Substitutions in a minibinder against FAD assembly factor SdhE

The starting design was an 83-residue helical minibinder set against SdhE from Rhodospirillales.

Target sequence: MTRADTPPSSPDGLPPDGPTREARVKRLKFRSGHRGTKELDILFGAFAERHLDGMAAAELDAFERLLDLPDLEVYDWISGAAEPPAGPVGALVARIRAFRFRPEV

Starting binder sequence: GRRERVRRLRELEREARRLLAEGSEERAFAALILILAFRASARRAAREPGADPEFIALARRIREELFEEFEREMAEAERRARQ

Co-folded model of the target and the binder:
Amino acid sequence: MTRADTPPSSPDGLPPDGPTREARVKRLKFRSGHRGTKELDILFGAFAERHLDGMAAAELDAFERLLDLPDLEVYDWISGAAEPPAGPVGALVARIRAFRFRPEV
Amino acid sequence: GRRERVRRLRELEREARRLLAEGSEERAFAALILILAFRASARRAAREPGADPEFIALARRIREELFEEFEREMAEAERRARQ
């Protein structure tokens, strides 16, 4: 007979995961603008400010993986000097290239 | 050869300058993608056997000049937006 009305952890029922997601997004935005290459910092910083808040967790995972990769490989992909990998990281590279860019390089 | 590589580099330079001259944030970001190509070209040329230091220096100098112009255009675009 324990239906004890154990009150929910919070009256609106929201789990505490929201602050963790917000903290993750905030950290990823910071990392995006501090990669260490001026052009990439500006490009990734602008992209992150517009898009990270709307990304699902799997996309954030892929974005975080992209931020962990060396700048030398990333700028070869962004500039078109090399083909990006297949999969979610490559899809993000394509989105970043398309992010205010029209001519192919 | 070297003349062909320089010609292609100068074509990219002209395109990046054209995009920057349009004065919009969208075009400036498109130019930023091209500016990254100069870093990639210099890096690739530096790793090749028989590296060409004049080509490498040219690509690096163009990148520096274009990035300075990019920064000026972004500052001007921001000023117009607040205006």

The binder's second helix made most of the contact. Its Phe29, Leu32, Ile33 and Leu36 lay across a surface that included target Glu39, Ile42, Leu43 and Tyr75, and its Arg43 formed a salt bridge with target Asp76. From the third helix, Arg63 paired with target Glu39, while Phe67 and Phe70 rested on target Ile42.

All structures and binding outcomes here were computed, not measured. Each candidate was made from the current lead, the best design up to that point, and compared with it.

1. The predicted outcome of p.Leu32Ile + p.Arg43Met + p.Arg63Met for engagement of the target was a loss. No reliable pose emerged, and the starting design remained the lead. Methionine could not replace the arginines' salt bridges to target Asp76 and Glu39, and isoleucine changed the shape presented to target Ile42 and Leu43. Any of these might have mattered.

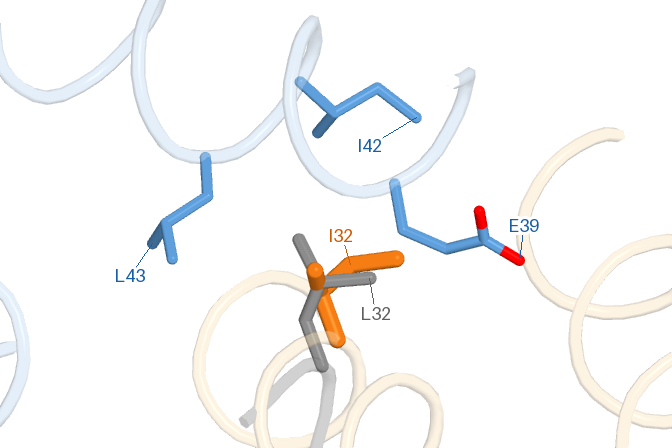
The p.Leu32Ile site with target Glu39, Ile42 and Leu43; in close-ups the old side chain is gray, the new one orange and target residues blue. In every panel, a dashed line is a polar contact in that particular model; a bond that most other predictions lack is treated as absent in the text.

2. Our model suggested that p.Phe29Leu + p.Ala40Gly + p.Phe67Tyr enhanced recognition of the target. Leu29 kept only target Ala46 from the broad patch that phenylalanine had covered, Gly40 traded target Tyr75 for a light touch on Ser79 and Ala81, and Tyr67 packed only on target Glu39. The pose shifted, bringing binder Leu36, Arg43 and Arg44 against target Ser79, Ala81 and the Gly80 backbone, respectively, while some older contacts lapsed. Smaller side chains at 29 and 40 may have allowed this reseating. All three substitutions entered the lead.

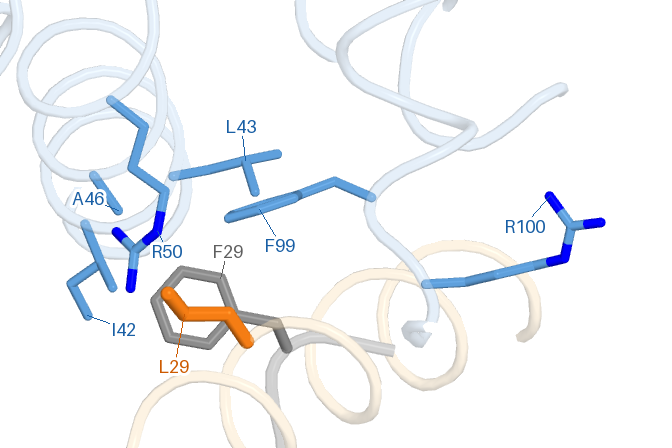
The p.Phe29Leu site with target Ile42, Leu43, Ala46, Arg50, Phe99 and Arg100.

3. In the prediction, p.Ala28Leu rendered the binder more potent at binding the target, and it was carried forward. Neither side chain touched the target consistently, so the contacts did not explain the gain. Leucine may have improved packing within the binder.

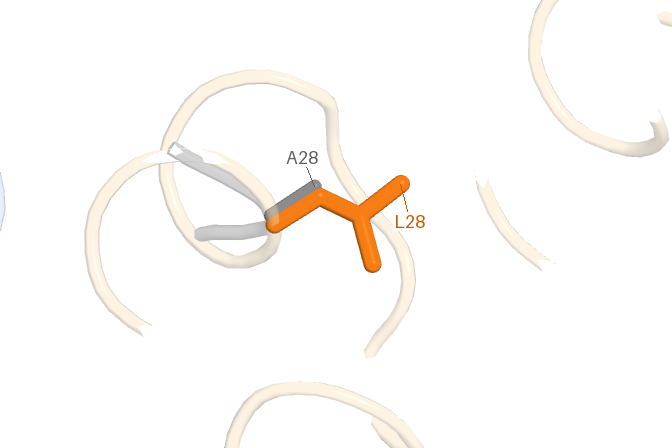
The p.Ala28Leu site, with no target residue near enough to be drawn.

4. The computed outcome of p.Arg63Phe + p.Glu64Asp was a large improvement, and this candidate became the current lead. Phe63 gave up the salt bridge to target Glu39 and only grazed that residue and Tyr75, while position 64 stayed out of contact. Binder Arg39, however, now paired with target Glu39 and hydrogen-bonded to Tyr75. Removing a competing arginine may have let it take over, although the two substitutions were not separated.

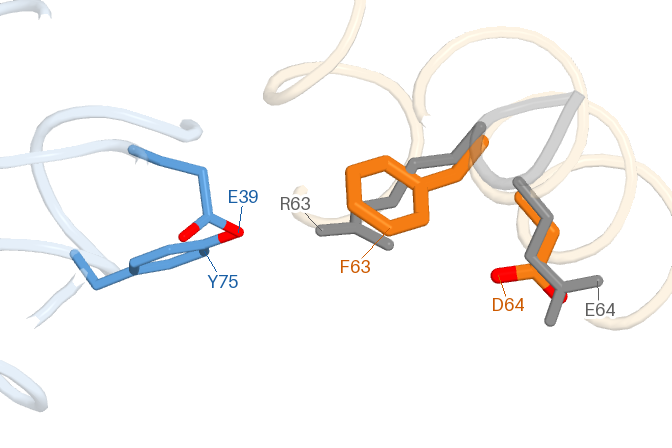
The p.Arg63Phe and p.Glu64Asp sites with target Glu39 and Tyr75.

5. Our model suggested that p.Glu15Asp + p.Leu36Tyr severely hindered recognition of the target. The candidate had no dependable pose and was dropped. Binder Glu15 had made no lasting contact, whereas Leu36 had nestled among target Glu39, Tyr75 and Ser79. A bulky tyrosine in that space was the likelier cause.

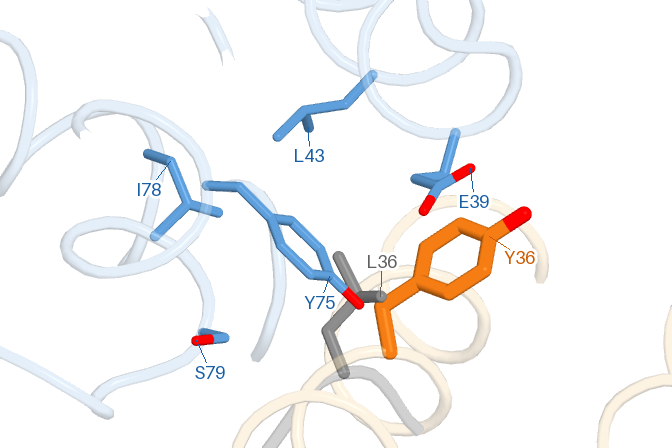
The p.Leu36Tyr site with target Glu39, Leu43, Tyr75, Ile78 and Ser79.

6. As modelled, p.Leu19Tyr + p.Arg44Asp + p.Arg47Lys rendered the binder far less potent, and the lead stood. Asp44 lost the hydrogen bond to the target's Gly80 backbone. Lys47 kept neither arginine's salt bridge to target Asp76 nor its hydrogen bond to the Ala81 backbone, and Tyr19 merely brushed target Arg100. Binder Arg39 also lost its pairing with target Glu39. Aspartate plausibly suited this loop poorly, being short and unable to donate a side-chain hydrogen bond.

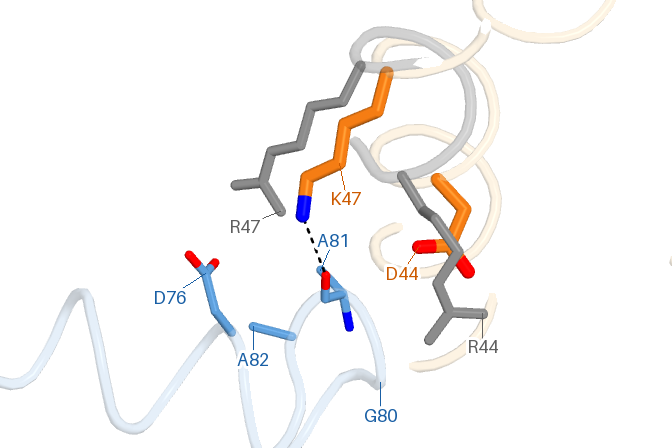
The p.Arg44Asp and p.Arg47Lys sites with target Asp76, Gly80, Ala81 and Ala82.

7. The expected outcome of p.Glu15Lys + p.Ala30Pro + p.Arg39Tyr for engagement was a loss, so none was kept. Binder Tyr39 still packed on target Tyr75, but the hydrogen bond to it and the salt bridge to target Glu39 were gone. Pro30 lay against target Phe99 and Phe101 instead of Arg100, and Lys15 stayed clear. Both the missing charge and proline's tendency to disturb helices could have contributed.

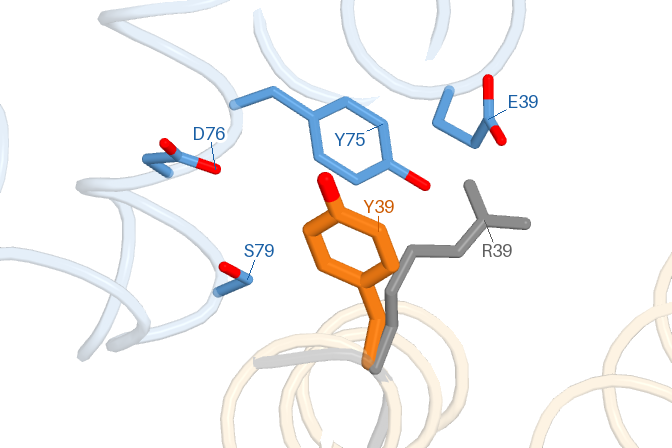
The p.Arg39Tyr site with target Glu39, Tyr75, Asp76 and Ser79.

8. Our model suggested that p.Phe63Ile greatly weakened recognition of the target, and phenylalanine stayed. Ile63 lost the faint contact with target Glu39 and Tyr75. Binder Ile33 gained target Phe99, but binder Arg39 no longer packed on target Tyr75, Arg43 left target Ala81, and Arg47 lost its salt bridge to target Asp76. Since isoleucine is also uncharged, simply lacking an arginine here was not enough. The aromatic ring probably helped position the interface around it.

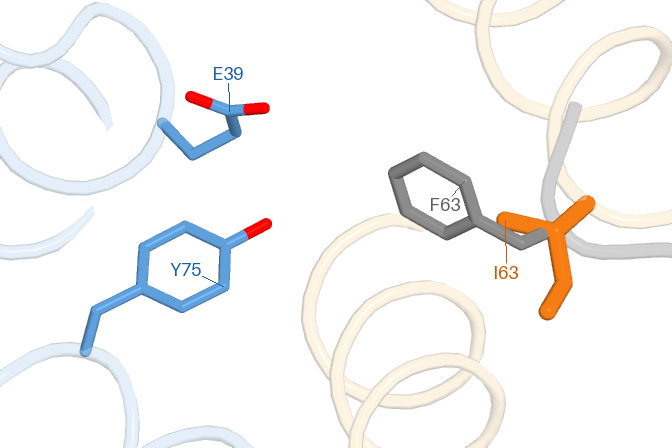
The p.Phe63Ile site with target Glu39 and Tyr75.

9. By prediction, p.Leu19Asp + p.Ala30Trp + p.Arg43Glu rendered the binder much less potent, and the candidate was discarded. Binder Arg43 had paired with target Asp76 and packed on Ala81, whereas Glu43 held no contact, plausibly because like charges repelled. Trp30 packed on target Arg100 as alanine had, Asp19 remained off the interface, and binder Ile33 lost target Arg97. The charge reversal was the clearest suspect.

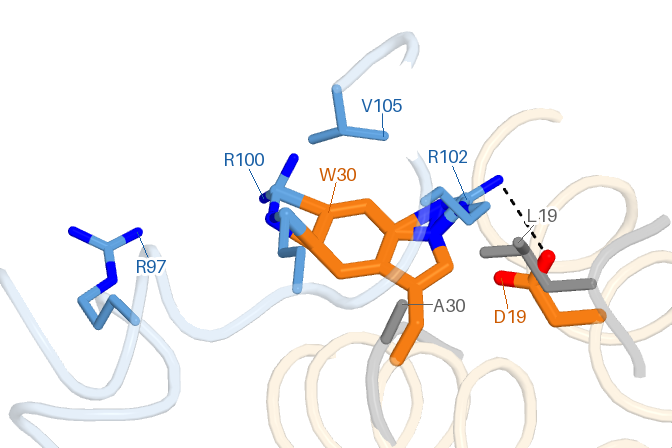
The p.Ala30Trp and p.Leu19Asp sites with target Arg97, Arg100, Arg102 and Val105.

10. The modelled outcome of p.Glu25His + p.Leu32Phe was a large loss, leaving the lead unchanged. His25 dropped a marginal contact with target Arg50. Phe32 met the same target residues as leucine, Glu39, Ile42 and Leu43, but binder Leu36 came away from target Tyr75. The larger ring may have propped the helix out of place, at a cost not offset by new polar links from binder Glu26 to target Arg50 and binder Tyr67 to target Glu39.

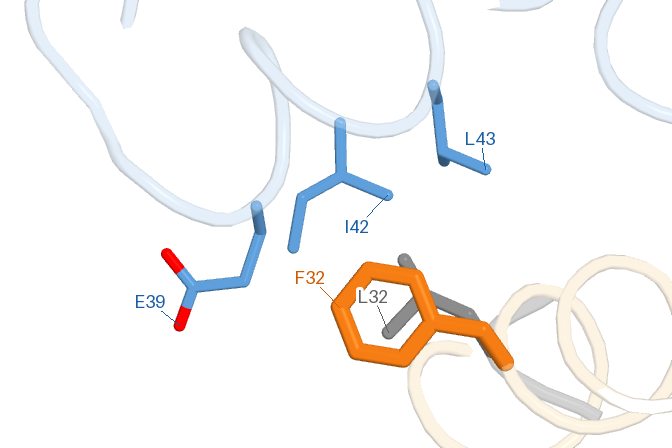
The p.Leu32Phe site with target Glu39, Ile42 and Leu43.

11. Our model suggested that p.Arg18Met + p.Glu25Leu + p.Arg47Lys had little effect on recognition, and the lead was retained. Position 18 stayed out of contact, and Leu25 skimmed target Arg50 as glutamate had. Lys47 again lost the bonds to target Asp76 and Ala81. Unless the other changes compensated, those bonds were dispensable, which pointed toward the substitutions at 44 or 19 in candidate 6.

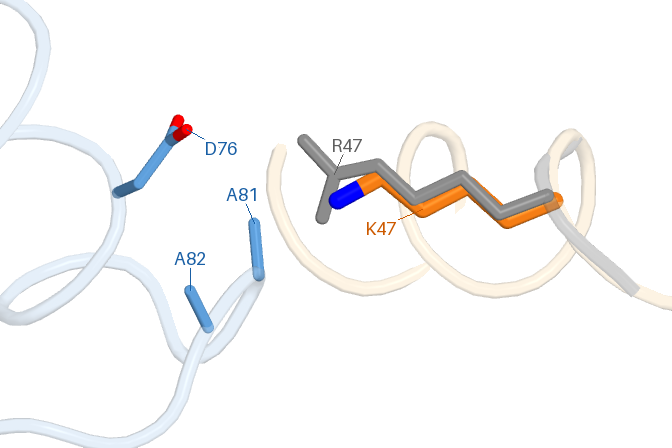
The p.Arg47Lys site with target Asp76, Ala81 and Ala82.

12. In the computation, p.Leu34Trp rendered the binder neither appreciably more nor less potent, and it was not adopted. Leucine had no stable contact, while tryptophan reached target Arg100 and Arg102. Extra packing on flexible side chains near the target's end apparently added little.

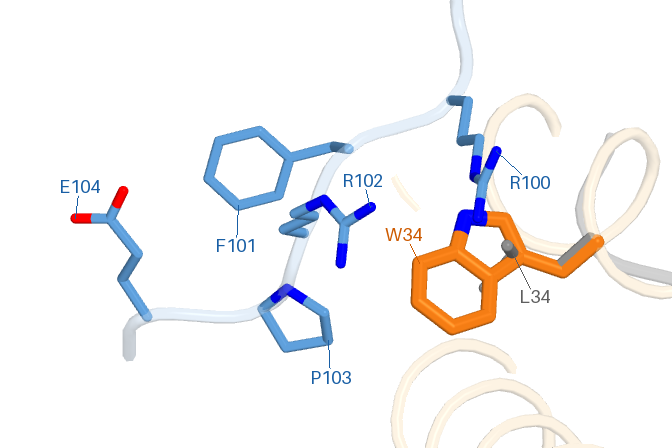
The p.Leu34Trp site with target Arg100, Phe101, Arg102, Pro103 and Glu104.

13. The predicted outcome of p.Leu36Arg for engagement was a heavy loss, and leucine was kept. The complex could no longer be placed with confidence. Although target Glu39 offered an opposite charge nearby, the space it shared with Tyr75 and Ser79 seemed to need a compact nonpolar side chain, a reading that also fitted the tyrosine in candidate 5.

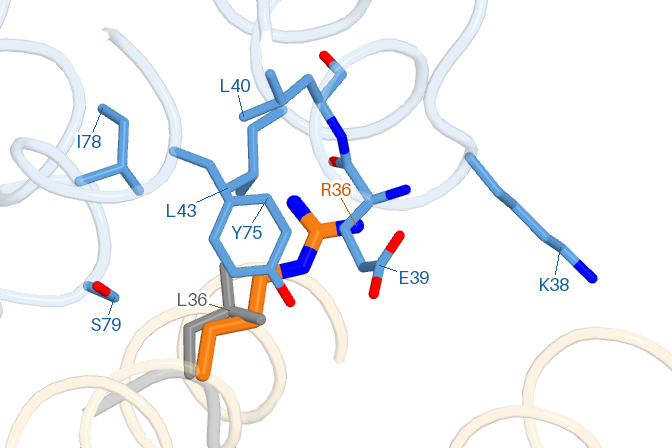
The p.Leu36Arg variant laid onto the lead's pose, with target Lys38, Glu39, Leu40, Leu43, Tyr75, Ile78 and Ser79.

14. Our model suggested that p.Leu34Lys + p.Phe63Leu strongly hindered recognition. With no trustworthy pose, the candidate was set aside. Binder Leu34 had lacked steady contact, while Phe63 had lightly touched target Glu39 and Tyr75. The result echoed the loss of that ring in candidate 8, though a lysine beside the target's arginine-rich end might also have hurt.

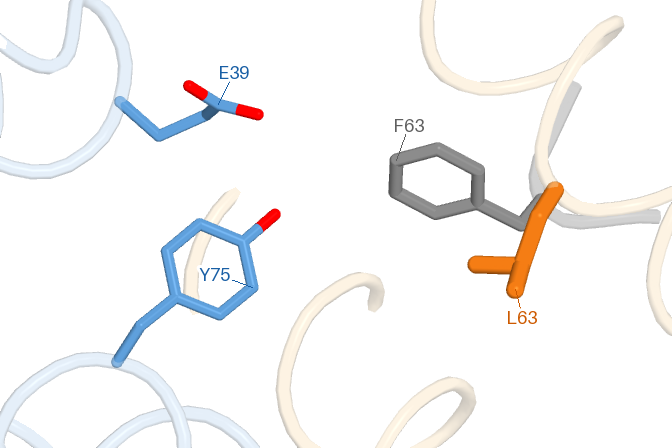
The p.Phe63Leu variant laid onto the lead's pose, with target Glu39 and Tyr75.

15. As computed, p.Ile33Thr + p.Gly40Tyr + p.Tyr67Ser rendered the binder far less potent, with no convincing pose, and the lead held. Threonine put a polar group where isoleucine had packed on target Leu43 and Arg97. Tyrosine added bulk where glycine had just cleared target Ser79 and Ala81, and serine removed the ring that had lain on target Glu39. Their individual effects could not be told apart.

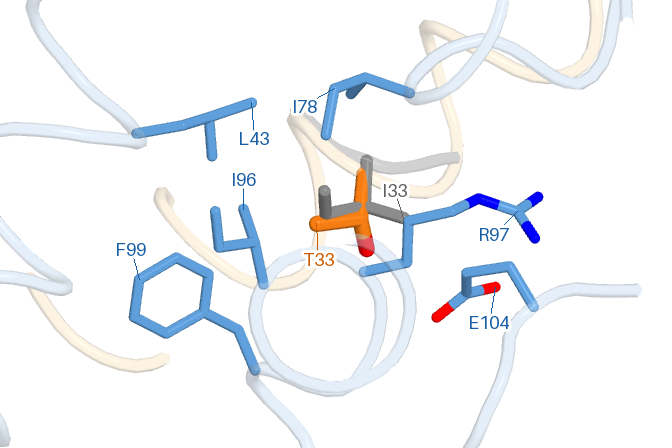
The p.Ile33Thr variant laid onto the lead's pose, with target Leu43, Ile78, Ile96, Arg97, Phe99 and Glu104.

16. The expected outcome of p.Leu32Phe + p.Ala37Pro was a large loss, and neither was retained. Phe32 had been modelled against target Glu39, Ile42 and Leu43 in candidate 10, but here no pose was secure. Proline, replacing an alanine that had scarcely touched target Ser79, may have kinked the main binding helix.

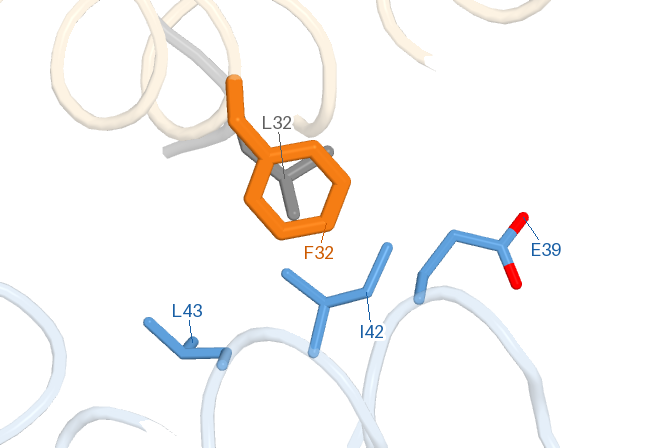
The p.Leu32Phe site with target Glu39, Ile42 and Leu43.

17. Our model suggested that p.Leu19Gln + p.Glu25Tyr + p.Met74Val hindered recognition, so the lead stayed. Tyr25 packed on target Ala46 in place of glutamate's slight contact with Arg50, while positions 19 and 74 remained off the interface. These contacts did not account for the loss, which might have arisen within the binder's fold.

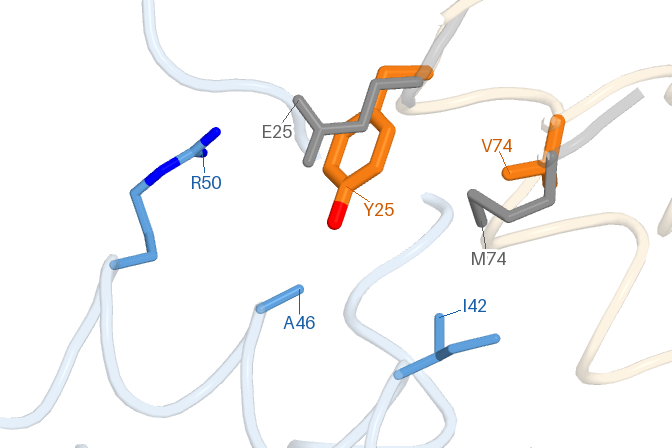
The p.Glu25Tyr and p.Met74Val sites with target Ile42, Ala46 and Arg50.

The best design overall was candidate 4, carrying p.Ala28Leu + p.Phe29Leu + p.Ala40Gly + p.Arg63Phe + p.Glu64Asp + p.Phe67Tyr. It was predicted to bind far better than the starting design, with a confidently modelled interface.

Final binder sequence: GRRERVRRLRELEREARRLLAEGSEERLLAALILILAFRGSARRAAREPGADPEFIALARRIFDELYEEFEREMAEAERRARQ

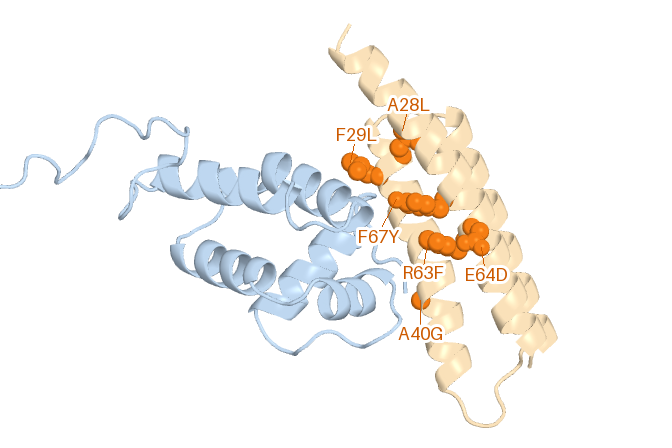
The whole final complex, with the target pale blue, the binder pale orange and side chains that differ from the start as orange spheres.

For this target, the predictions favored a second helix with a nonpolar face of moderate size: Leu29 on target Ala46 and Phe99, Leu32 on Ile42 and Leu43, Ile33 on Leu43 and Arg97, and especially Leu36 among Glu39, Tyr75 and Ser79. They favored a small residue at binder position 40 and arginines nearby, with Arg39 facing target Glu39 and Tyr75, Arg43 facing Asp76, and Arg44 reaching the Gly80 backbone. Binder Arg47 seemed more negotiable. On the third helix, Tyr67, Phe70 and Glu71 met target Glu39, Ile42 and Lys38, respectively.

Single substitutions gave the firmest support, backing binder Leu36, the aromatic Phe63 and Leu28, though the latter two made little or no direct contact. The predictions argued against arginine at 36 and isoleucine at 63. Less directly, through combined substitutions, they argued against aromatic bulk at 32, 36 or 40, acidic residues at 43 or 44, and proline within the binding helix.